Researcher: A lysine flanked by two methionines, the attachment point for biotin, marks this site on the biotinyl-binding domain of Saccharomyces cerevisiae acetyl-CoA carboxylase.

The target sequence is: LEVENDPTQLRTPSPGKLVKFLVENGEHIIKGQPYAEIEVMKMQMPLVSQENGIVQLLKQPGSTIVAGDIMAIMT

The starting design, a 76-residue minibinder, is: SEEDRRMARLVLRIIEIVRRSFRREFGALREAVQEADEKGELSDEELAEKKRQMMDMWRGYQALMAALVELLHRFQ

Modeller: All structures and binding effects here are computed estimates, untested by experiment. Each step alters the template, meaning the best design so far.

Researcher: In the binder's first helix, Arg23 forms a salt bridge with target Glu4 and touches Ala67. Does R23F bind more tightly or more loosely?

Modeller: More loosely, by prediction. The ring lies against target Pro13, Ala67 and Gly68 but cannot pair with Glu4, which binder Arg19 also releases. The added nonpolar contact probably cannot repay that loss.

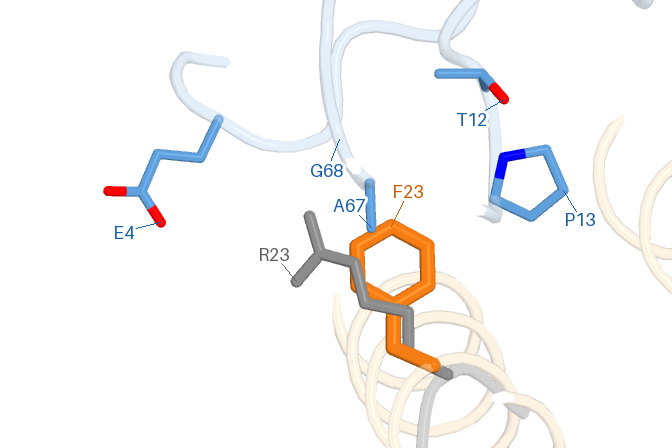
R23F beside target Glu4, Pro13, Ala67 and Gly68, with the old side chain gray, the new one orange and target residues blue. In every panel, a dashed line is a polar contact in that particular model; some don't hold up in repeat predictions, and the text doesn't count them.

Researcher: Glu70, in the binder's second helix, grazes target Lys31. Is the effect of E70Q positive, negative or null?

Modeller: Null, as modelled. Glutamine also just brushes Lys31, so the charge seems to matter little here.

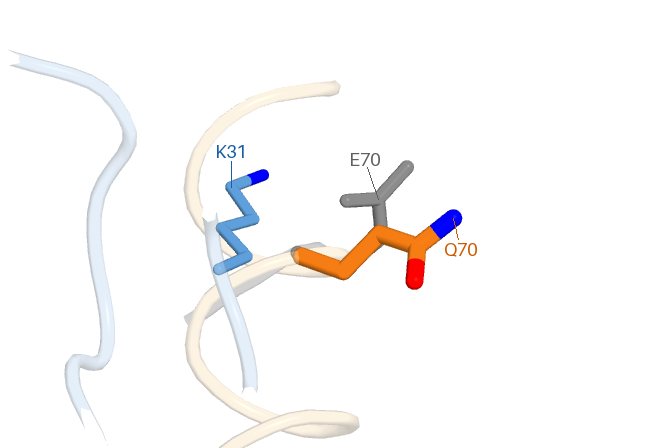
E70Q with target Lys31.

Researcher: Binder Val69 rests against target Pro7 and Gln50. Could V69H weaken the interaction?

Modeller: Unlikely; it is expected to stay similar. Histidine keeps both partners, suggesting room for a larger side chain but no reward for it.

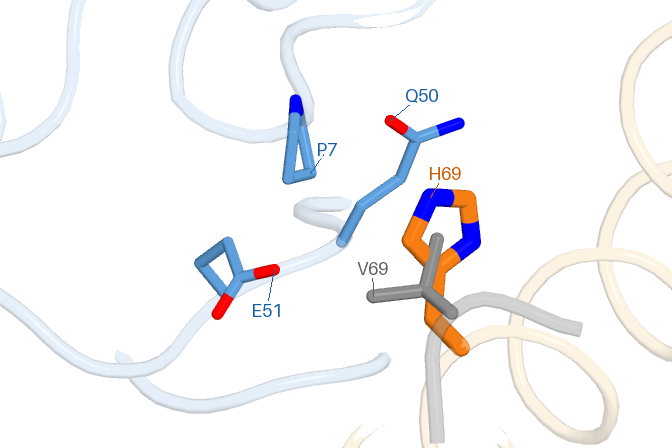
V69H with target Pro7, Gln50 and Glu51.

Researcher: Assume M54Y, E70Q and H73K come together. Binder Met54 contacts target Met41 and Met43, Glu70 skims target Lys31, and His73 hydrogen-bonds to target Glu51. Is binding predicted to drop?

Modeller: Yes, sharply. The binder cannot be placed reliably, so no contacts explain the drop. Since E70Q alone is neutral, suspicion falls on crowding by tyrosine or loss of the histidine bond, but neither is isolated.

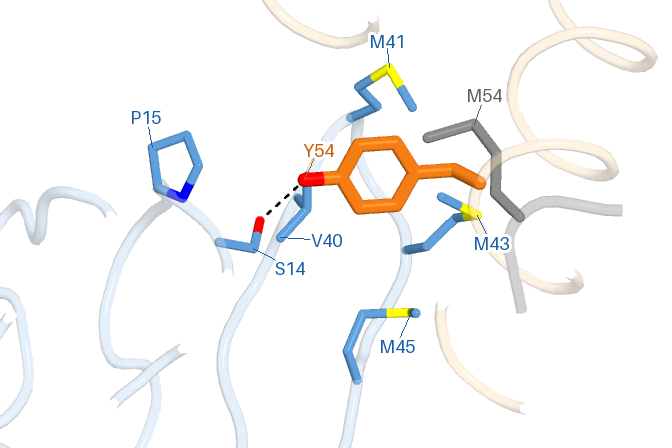
M54Y with target Val40, Met41, Met43 and Met45.

Researcher: Binder Leu12, in the first helix, only just reaches target Asn5. Does L12Y bind more tightly than the template?

Modeller: No, about as tightly in the prediction. Tyrosine meets target Leu1 and Asn5, but extra contact at this edge apparently adds little. The starting design remains the template.

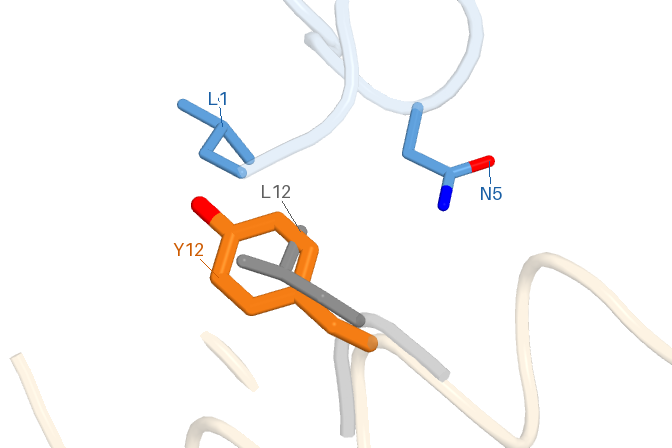
L12Y with target Leu1 and Asn5.

Researcher: Binder Met65, in the second helix, has a glancing contact with target Gln50. Is M65I tighter or looser?

Modeller: Slightly tighter, as computed, so it enters the template. Isoleucine settles against Gln50, and binder Arg19 gains a hydrogen bond to the same residue. The stiffer, branched side chain may fit more steadily.

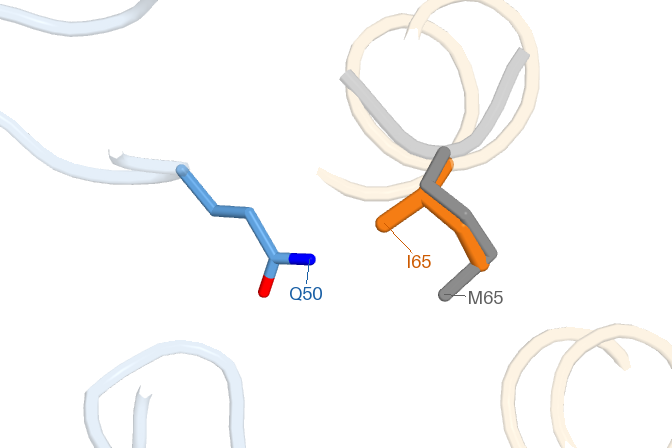
M65I with target Gln50.

Researcher: In this template, binder Leu12 lies against target Asn5 and hydrogen-bonds to it through the backbone. What effect does L12I have on affinity?

Modeller: A negative one is predicted. Isoleucine still touches Asn5, but the backbone bond disappears, as does binder Ile15's contact with Asn5. Since tyrosine is tolerated in the earlier template, branching next to the backbone is a likelier problem than size.

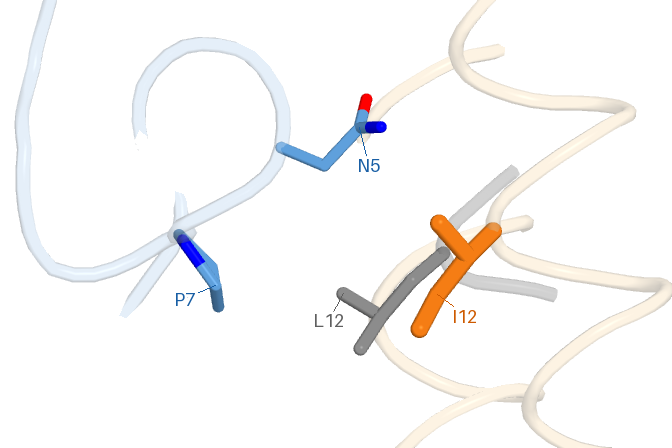
L12I with target Asn5 and Pro7.

Researcher: Farther along the first helix, binder Arg30 lies across target Pro15, Val40 and Met41. Could R30L weaken the interaction?

Modeller: Yes, a slight weakening is expected. Leucine keeps those partners, but binder Phe26 loses target Met45 and binder Met54 loses target Met41. Arginine's long chain may suit the surrounding packing better.

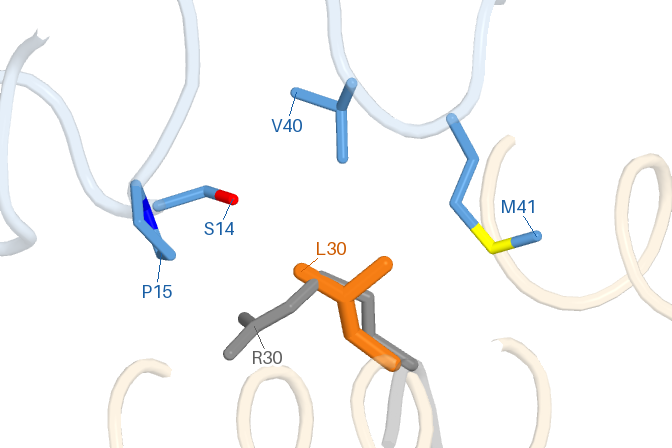
R30L with target Pro15, Val40 and Met41.

Researcher: This step combines I14R, Q34E and M55K. Binder Ile14 has no lasting target contact, Gln34 touches target Met41, and Met55 touches target Met45. Is binding predicted to drop?

Modeller: No, it is predicted to stay level, and the template is unchanged. Arg14 stays off the interface, Glu34 keeps Met41, and Lys55 reaches target Met43 and Met45. Lysine's hydrocarbon stem may stand in for methionine, though opposing effects could also cancel.

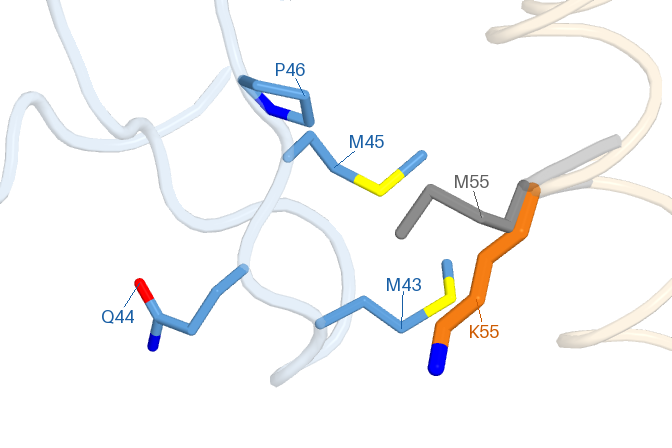
M55K with target Met43, Gln44, Met45 and Pro46.

Researcher: Binder Ala66, in the second helix, makes no consistent contact with the target. Does A66V bind more tightly?

Modeller: Yes, it is modelled as tighter, and joins M65I in the template. Valine reaches target Lys31, probably covering a nonpolar stretch of the lysine that alanine is too short to meet.

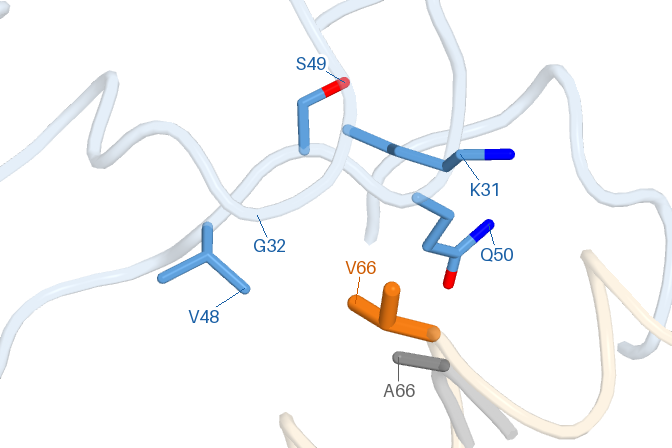
A66V with target Lys31, Gly32, Val48 and Gln50.

Researcher: Now take E16S, W58F and I65R. Binder Glu16 grazes target Asn5, and Ile65 rests on target Gln50. Binder Trp58 sits among target Pro13, Ser14, Ile38, Met45 and Leu47, hydrogen-bonding to the Pro46 backbone. Tighter or looser?

Modeller: Slightly tighter by prediction, and all three are carried forward. Ser16 hydrogen-bonds to Asn5, and Arg65 to the backbone of target Val48. Phe58 gives up Ser14 and the Pro46 bond but keeps the hydrophobic partners, while binder Val66 leaves target Lys31. The new polar contacts may outweigh these losses, but no single substitution can take the credit.

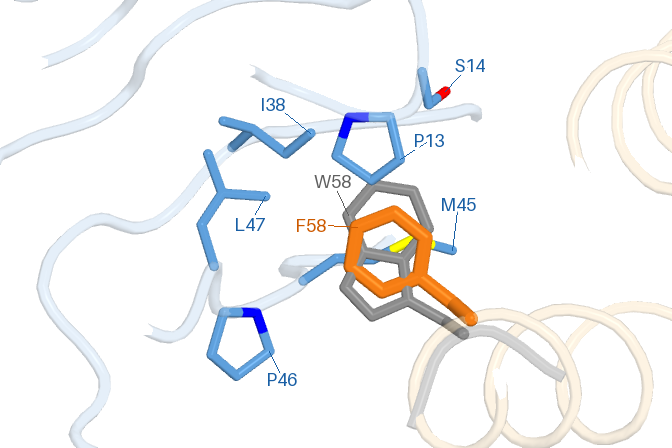
W58F with target Pro13, Ile38, Met45, Pro46 and Leu47.

Researcher: What is the effect of S16H, R30V and Y61V together? Binder Ser16 bonds to target Asn5, Arg30 covers target Pro15 and Met41, and Tyr61 leans on target Pro13.

Modeller: Negative, as computed. His16 bonds to target Glu4 instead, and binder Arg19 and Arg23 lose their salt bridges to it. Val30 keeps only Met41, and Val61 scarcely reaches Pro13. Disturbed charge pairing and thinner packing could both contribute.

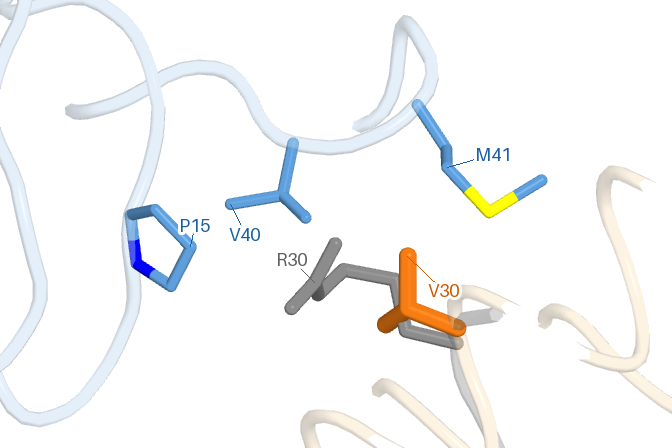
R30V with target Pro15, Val40 and Met41.

Researcher: Could M55I, V66I and V69N weaken the interaction? Binder Met55 contacts target Met45, Val66 now contacts target Gln50, and Val69 meets target Pro7 and Gln50.

Modeller: Yes, slightly, according to the prediction. Ile55 shifts to target Met43, Ile66 adds a backbone hydrogen bond to Gln50, and Asn69 bonds to Gln50 while keeping Pro7. The contacts offer no clear explanation, though surface hydrogen bonds often gain little because water competes for them.

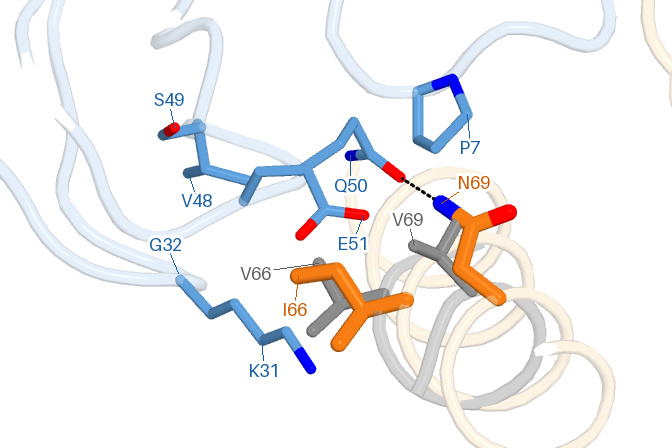
V66I and V69N with target Pro7, Lys31 and Gln50.

Researcher: Binder Arg23 still pairs with target Glu4 and touches Ala67. With R23S, is binding predicted to drop?

Modeller: Yes, it is predicted to drop. Serine hardly reaches Ala67, the salt bridge is gone, and binder Arg19 again loses Glu4. With both a large ring and a small polar group faring worse, the long, positively charged side chain is probably what matters.

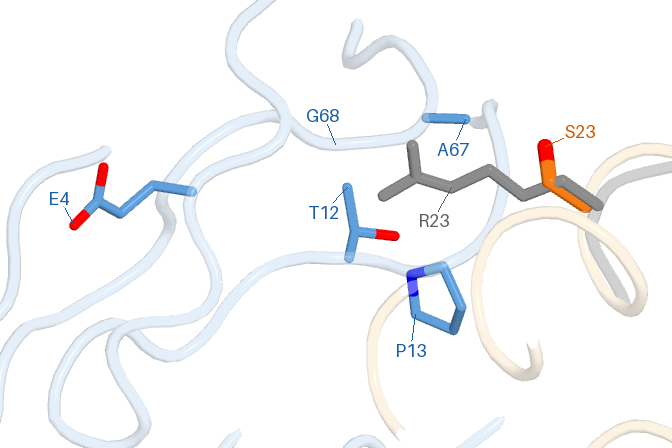
R23S with target Glu4, Pro13 and Ala67.

Researcher: Binder Phe26, in the first helix, touches target Ser14 and Met45. Does F26S bind more tightly than the template?

Modeller: No, about as tightly in the model, so the template stays. Serine makes no stable contact, but binder Met54 picks up Met45 and binder Phe58 picks up Ser14, which may compensate.

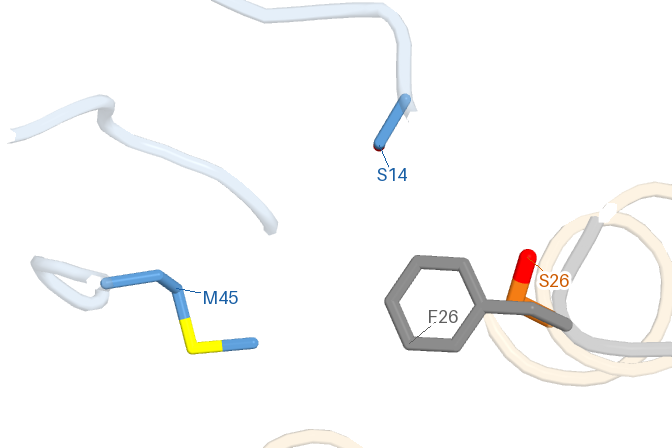
F26S with target Ser14 and Met45.

Researcher: Binder Phe22 and Tyr61 both rest on target Pro13, and Met55 on target Met45. Do F22L, M55F and Y61I make binding tighter or looser?

Modeller: Far looser, by prediction. Leu22 loses steady contact, Ile61 keeps Pro13, and Phe55 spreads over target Met43, Met45 and Pro46. Binder Leu12 and Ser16 also release target Asn5. Removing both rings from the proline is a plausible cause, but bulk at position 55 could contribute too.

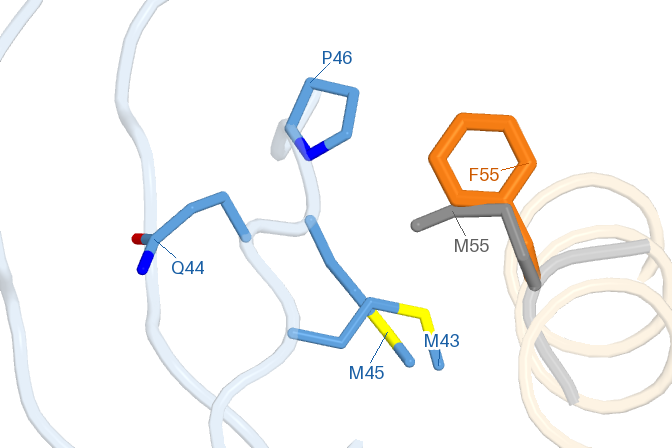
M55F with target Met43, Gln44, Met45 and Pro46.

Researcher: Which design ranks best overall?

Modeller: The one carrying E16S, W58F, M65R and A66V, which is predicted to bind far better than the start.

Its sequence is: SEEDRRMARLVLRIISIVRRSFRREFGALREAVQEADEKGELSDEELAEKKRQMMDMFRGYQALRVALVELLHRFQ

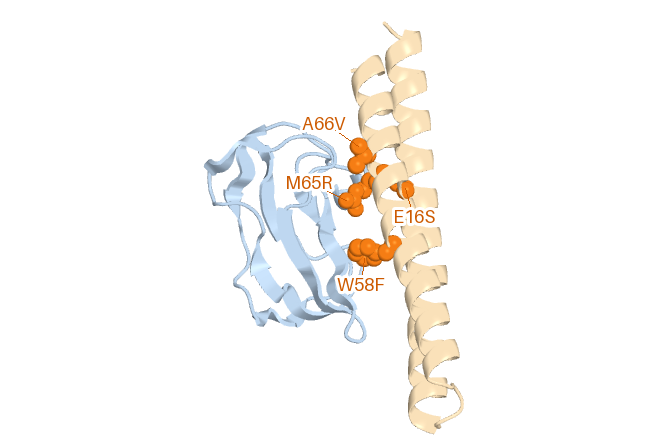
The final complex, with the target pale blue, the binder pale orange and side chains that differ from the start as orange spheres.

Researcher: What does this target want from a binder?

Modeller: The predictions favor a hydrophobic center with polar contacts alongside. Binder Phe22, Phe58 and Tyr61 set aromatic rings around target Pro13, with Phe58 also reaching Ile38, Met45 and Leu47. Binder Met54 and Met55 lay flexible chains on the target's methionines. Support for these positions comes from contacts and combined substitutions, so their individual weights are uncertain.

Single substitutions favor binder Arg23 for pairing with target Glu4, valine over alanine at 66 and, slightly, arginine over leucine at 30. In the best model, binder Arg19 also pairs with target Glu2 and Glu4, Ser16 bonds to target Asn5, Gln62 and Arg65 to the target backbone around Val48, and His73 to target Glu51.

Binder positions 26, 69 and 70 each tolerate the substitution tried there alone. The predictions argue against removing Arg23 or placing isoleucine at 12, and most strongly against two combinations: M54Y with E70Q and H73K, and losing the rings at 22 and 61 while enlarging 55.